# Reviewing a nanobody against a DUF2344 domain

A helical arginine, charged at its tip and aliphatic along its stem, offers a binder both polar and nonpolar surface. This one belongs to the target, a DUF2344 domain-containing protein from an Omnitrophica bacterium, and the binder is a 126-residue nanobody. All structures here are modeled, so read every effect on binding as a prediction rather than a measurement.

Target sequence: MQKLIVRYSKTGLMIYISQLDLLRVFQRALRRAQLPFVLTKGFNPHPKISFKRALKLGVESYDEEATFYLETPMEPELFRQKIQAQLPEGIKILSVKSEFL

Starting nanobody: QVQLVESGGGPVEAGGSLRLSCAASGRTDDIFAMAWFRQAPGKEREFLSVLLWSSGATSIADSVKGRFTMSRDPAKITVYLQMNGLKPEDTAVYYCAAILFDDLGNLYSPADYDDWGQGTQVTVSS

Numbering runs sequentially along each chain, without an antibody scheme. The arginine is target R24, which the binder's CDR1 meets through D29 and D30. CDR2 lies along target L13, Y16 and S18, while CDR3 reaches V25 and P88. Each round edits the working design, meaning the best so far, and is compared with it.

## CDR1 and the hydrophobic patch

Round 1 changes F to L at position 32 and S to N at position 59. The predicted verdict is strongly destabilizing for binding. Beforehand, binder F32 rests against target M14 and I17, and binder S59 against target L13. Afterward the model finds no reliable placement for the nanobody, and either edit could be responsible.

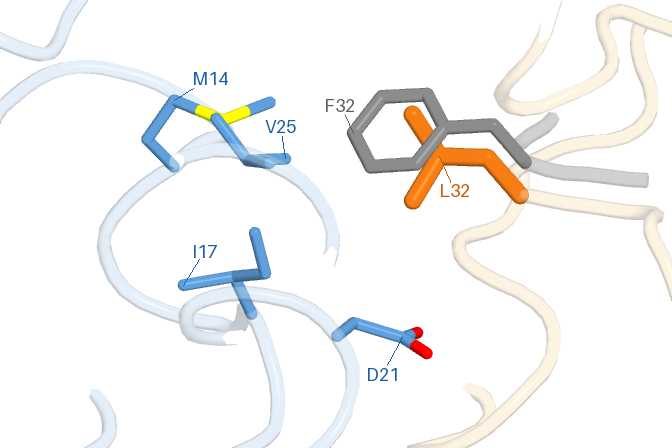
F to L at position 32 near target M14, I17, D21 and V25, with the old side chain gray, the new one orange and target residues blue. Only one of the repeated predictions is pictured each time, with dashes for its possible hydrogen bonds; the text follows the consensus of the predictions, so the two can differ.

Round 2 changes F to L at position 32 alone. Predicted target engagement falls far below that of the working design. The docking is again uncertain, so this edit suffices for the loss. Leucine is hydrophobic too, which suggests that the patch at target M14 and I17 needs the size or flat face of the ring.

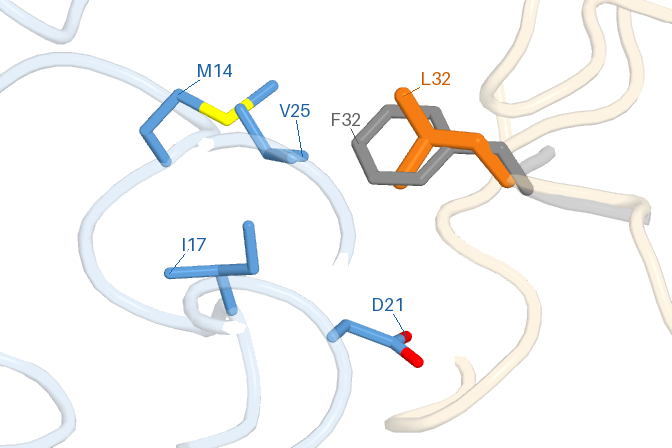
F to L at position 32 beside target M14, I17, D21 and V25.

## The arginine face and its neighbors

Round 3 changes T to A at position 58 and D to E at position 102. With these edits, the binder is expected to rank above the working design. Binder position 58 only grazes target L13 in either form. Binder D102 is on the fringe of target R28 and R32, whereas E102 makes a backbone hydrogen bond to R32. A longer acid may settle better beside these arginines, though the edits are not tested separately. Both carry forward.

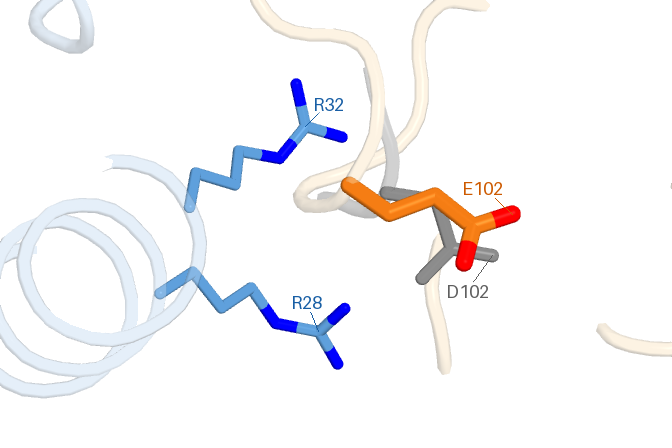
D to E at position 102 with target R28 and R32.

Round 4 changes D to Y at position 29 and E to Y at position 102. The pair is modeled as destabilizing for binding. Binder Y29 keeps the backbone hydrogen bond to target R24 and adds packing there, but Y102 loses the bond to target R32. Removing negative charge beside an arginine-rich surface plausibly costs more than the ring returns.

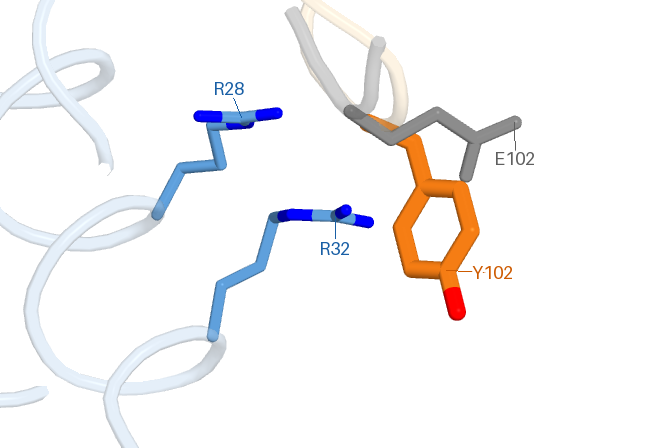
E to Y at position 102 with target R28 and R32.

Round 5 changes F to M at position 32 and D to Y at position 103. Computed engagement is sharply reduced. Binder F32 by now covers target M14, I17 and V25, of which methionine keeps only V25, and binder D29 loses its bond to target R24. Position 103 merely trades a glancing contact with target R32 for one with R28. The missing ring is the likelier cause, in keeping with round 2.

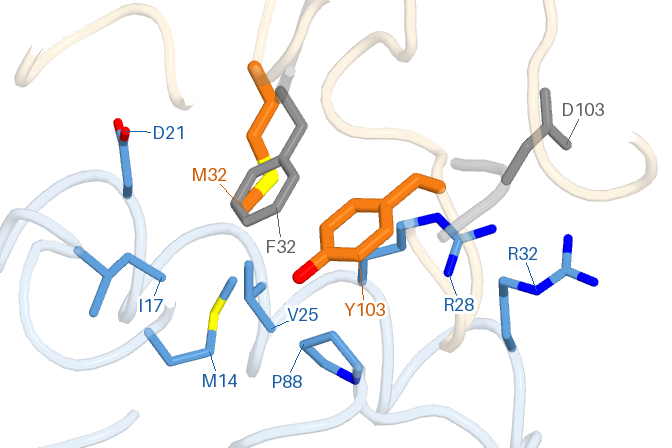
F to M at position 32 and D to Y at position 103 among target M14, I17, V25, R28 and R32.

Round 6 changes F to R at position 101 and N to H at position 106. The binder is predicted to rank far below the working design. Binder F101 lies across target D21, R24, V25 and R28, while R101 only skims D21 and R24, perhaps repelled by the neighboring positive charges. The nanobody shifts, and its H106, formerly near target E89, hydrogen-bonds to the backbone of target A85 and L87. Despite other new contacts, CDR1 loses its polar hold on target R24.

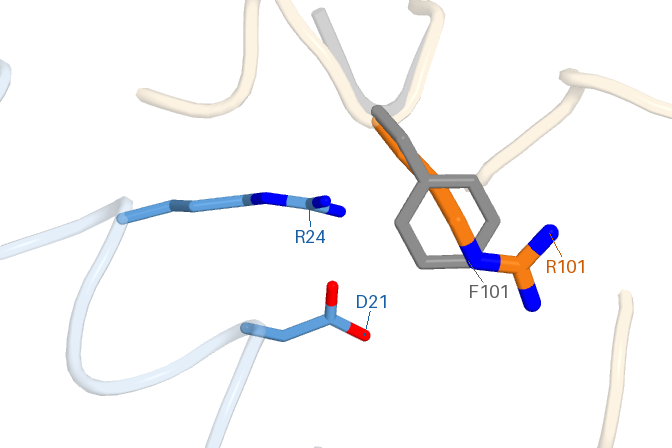
F to R at position 101 near target D21 and R24, with the old binder laid onto the new pose.

Round 7 changes D to V at position 30 and S to T at position 54. The computed verdict is destabilizing. Binder D30 forms salt bridges with target R24 and R28, which valine cannot replace. Binder T54 retains serine's hydrogen bond to target D21 and adds packing against S18 and D21, so the lost charge is the more likely explanation.

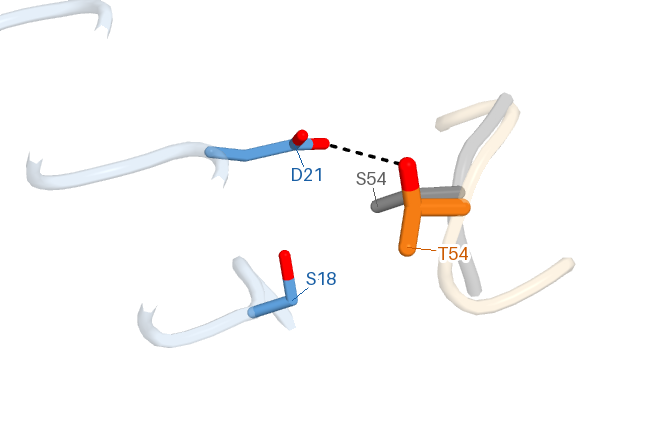
S to T at position 54 with target S18 and D21.

Round 8 changes F to R at position 32 and L to V at position 52. Predicted engagement drops steeply. Binder F32 and L52 together cover target L13, M14, Y16, I17 and V25, and once they are replaced no dependable pose emerges. A charge on this oily surface and a shorter side chain beside it could both contribute.

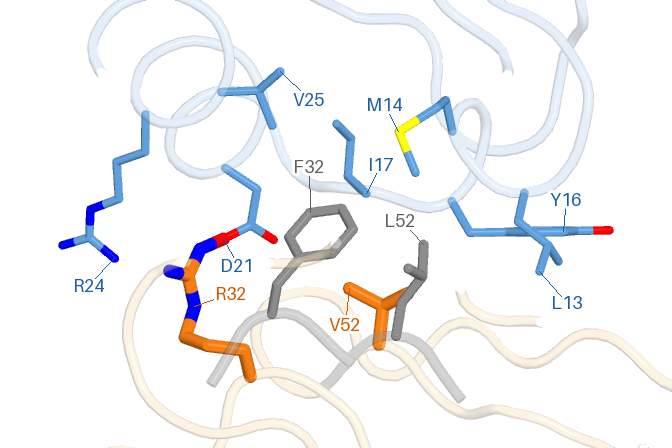
F to R at position 32 and L to V at position 52 around target L13, M14, Y16, I17 and V25.

## CDR3 from its base to the proline

Round 9 changes L to T at position 100. The binder is expected to rank above the working design. Neither side chain makes lasting contact with the target, but binder L104 gains a backbone hydrogen bond to target R28. The effect is presumably indirect, with threonine altering how CDR3 sits. The edit is kept.

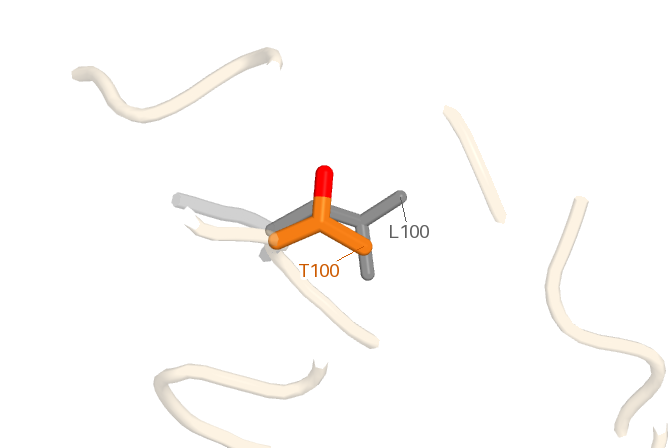
L to T at position 100, with no target residue close enough to draw.

Round 10 changes L to F at position 104 and G to D at position 105. The prediction is strongly destabilizing for binding. Binder L104 nestles against target V25 and P88 and bonds to R28, while F104 keeps only P88. Binder D105 gains a backbone-to-backbone hydrogen bond with target E89, where glycine just brushes P88. The ring may fit poorly, or the loop may need glycine's flexibility.

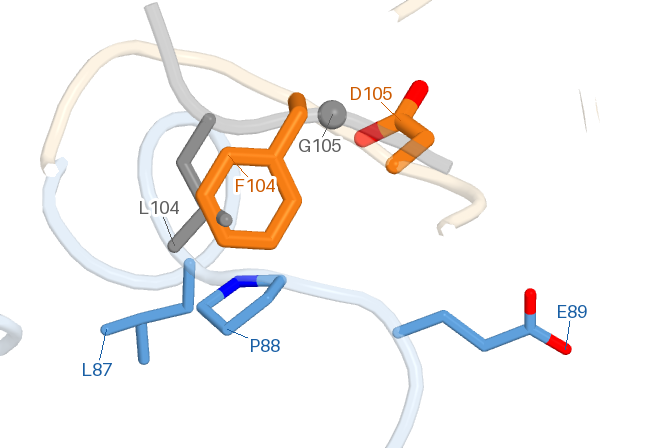
L to F at position 104 and G to D at position 105 near target L87, P88 and E89, with the old binder laid onto the new pose.

## CDR2 and the surrounding positions

Round 11 changes S to V at position 59. Modeled engagement is reduced. Valine extends serine's contact with target L13 to Y16, and binder V50, S55 and L107 also gain contacts. However, binder F32 leaves target V25, binder L52 leaves target L13, and the bond from binder L104 to target R28 disappears. Extra bulk at this edge seems to unseat the center.

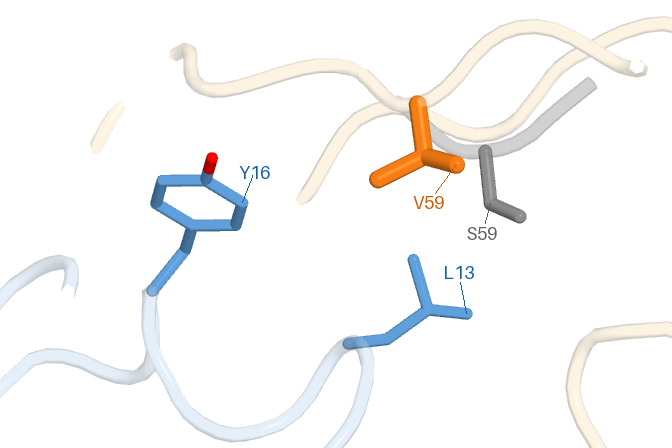
S to V at position 59 with target L13 and Y16.

Round 12 changes L to Y at position 52. The binder is predicted to rank far below the working design. Leucine fits against target L13, M14 and Y16, but with tyrosine the model cannot settle on a complex. The longer, rigid side chain probably finds too little room.

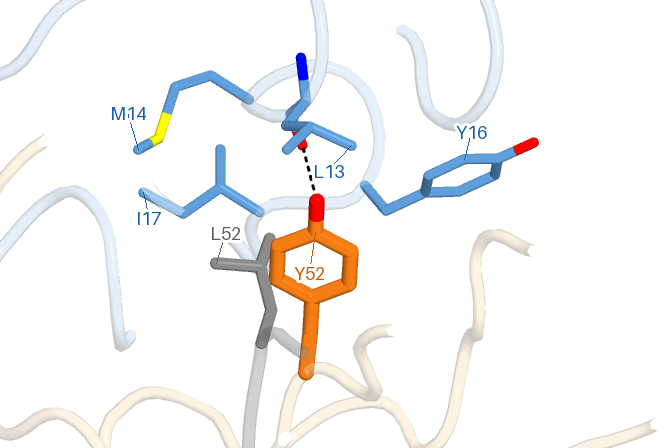
L to Y at position 52 with target L13, M14, Y16 and I17.

Round 13 changes I to T at position 31 and S to D at position 109. The modeled verdict is strongly destabilizing. Neither position holds a steady contact before or after. Around target R28, binder D30 and F101 gain contacts, L104 loses its backbone bond, and that of E102 switches to target R32. These changes do not explain so large a drop.

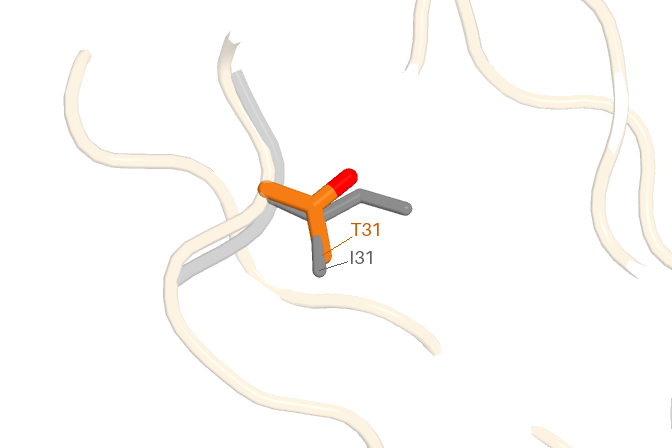
I to T at position 31, with no target residue within drawing range.

Round 14 changes A to G at position 57 and A to F at position 58. Predicted engagement improves. Binder A57 rests on target Y16, whereas G57 and F58 only brush L13 and Y16. The neighbors rearrange: binder V50 meets target L13, L52 reaches target I17, and S55 bonds to the backbone of target Y16, while S59 eases off L13. CDR2 appears to reseat, though neither edit can be credited alone. Both carry forward.

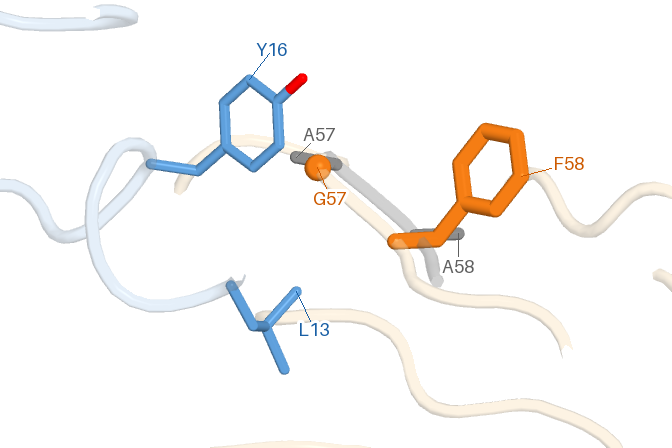
A to G at position 57 and A to F at position 58 with target L13 and Y16.

Round 15 changes S to G at position 55 and S to T at position 59. The binder is expected to rank below the working design. Glycine gives up serine's hydrogen bond to the backbone of target Y16, and binder S54 loses its bond to target D21. Binder T59 sits more firmly on target L13 than serine does, but as in round 11, a branched residue here accompanies losses elsewhere.

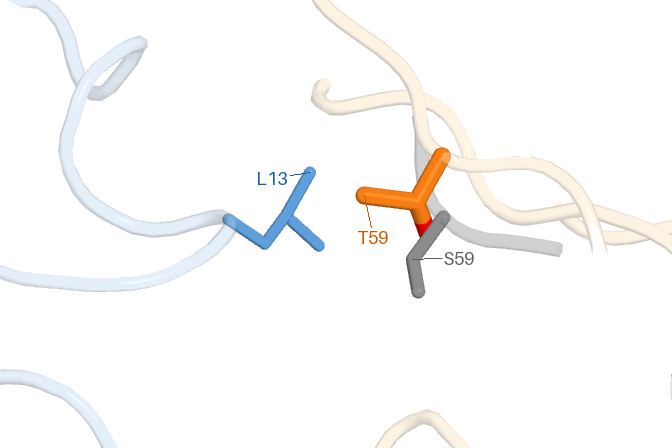
S to T at position 59 with target L13.

Round 16 changes S to Y at position 54 and L to E at position 107. The pair is computed to be strongly destabilizing. Binder S54 hydrogen-bonds to target S18 and D21, while Y54 ends up grazing target S50 in a shifted pose. Position 107 moves from the edge of target L13 and M14 to bond with the backbone of Q19 and L20, and binder L52 and L104 lose contacts. Either the bulk or the new charge could displace the nanobody.

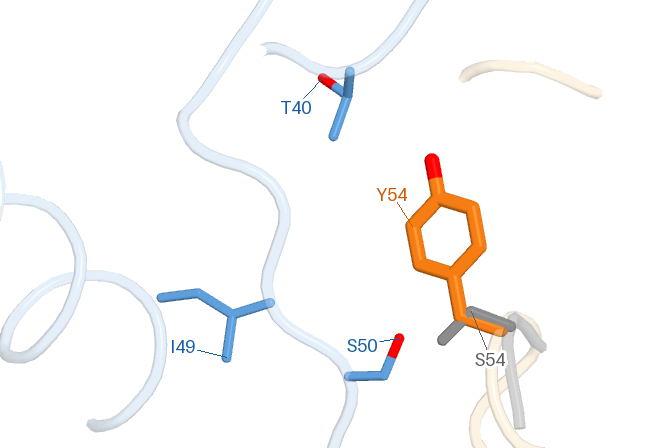
S to Y at position 54 near target T40, I49 and S50, with the old binder laid onto the new pose.

## The CDR2 and CDR3 edges

Round 17 changes F to W at position 58 and L to V at position 104. Modeled engagement declines. Either ring at binder position 58 stays peripheral to target L13 and Y16. Binder V104 keeps target P88 but loses V25 and R28, including the backbone bond. Together with round 10, this suggests that leucine's particular reach and shape matter.

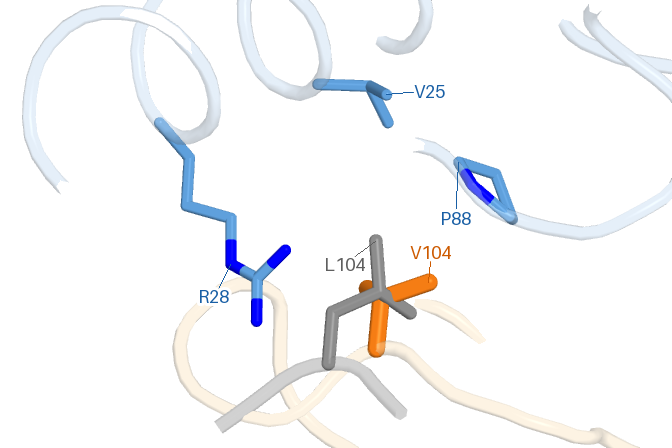
L to V at position 104 with target V25, R28 and P88.

Round 18 changes S to G at position 54 and D to Y at position 103. The binder is predicted to rank alongside the working design, which stays unchanged. Glycine forfeits the hydrogen bonds to target S18 and D21, and binder Y103 loses aspartate's faint contact with target R28. Unless the edits offset each other, these interactions contribute little.

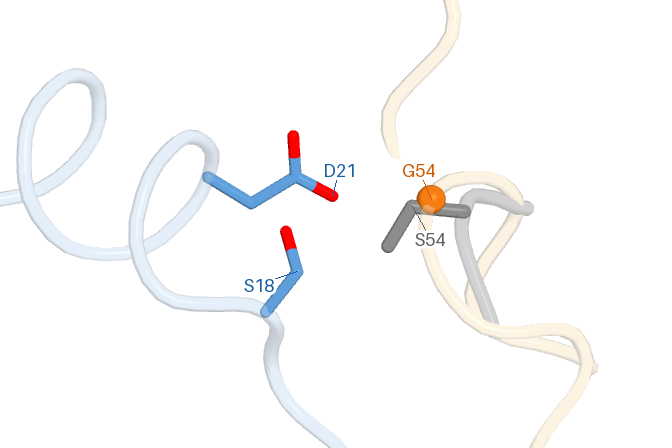
S to G at position 54 with target S18 and D21.

## What the target wants

The best design comes from round 14. It carries G57, F58, T100 and E102, has a confidently modeled interface, and is predicted to bind far better than the starting nanobody.

Final nanobody: QVQLVESGGGPVEAGGSLRLSCAASGRTDDIFAMAWFRQAPGKEREFLSVLLWSSGGFSIADSVKGRFTMSRDPAKITVYLQMNGLKPEDTAVYYCAAITFEDLGNLYSPADYDDWGQGTQVTVSS

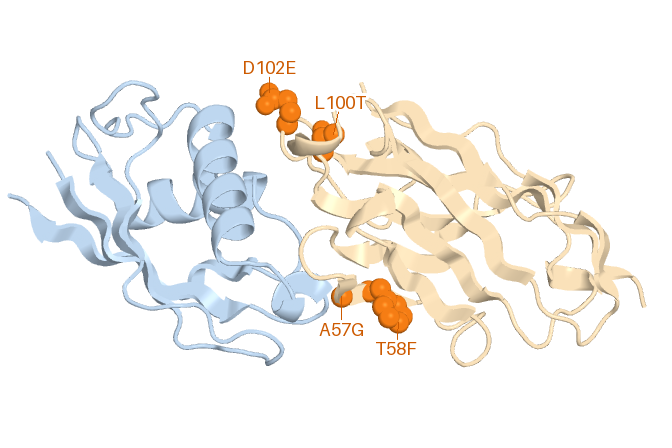
The final complex, with the target pale blue, the binder pale orange and side chains that differ from the start as orange spheres.

The predictions favor a closely fitted hydrophobic core: binder F32 over target M14, I17 and V25, and binder L52 against target L13, M14, Y16 and I17. Single edits support both choices. Paired edits also point to binder F101 across target D21, R24 and V25, and binder L104 between target V25, R28 and P88.

Beside the target's arginines, the models favor acids at binder positions 30 and 102, along with backbone hydrogen bonds from CDR3 to R28. In CDR2 they favor small residues at 54 and 59 and a serine at 55 to meet the backbone of target Y16. The predicted gains come from supporting positions, with the core side chains left intact.

The predictions argue against resizing those core residues, placing positive charge in the core, stripping acids from the arginine face and adding branched bulk at position 59. They also caution against judging an edit by its own contacts, since added ones can accompany a weaker modeled complex and positions off the interface can move the result either way.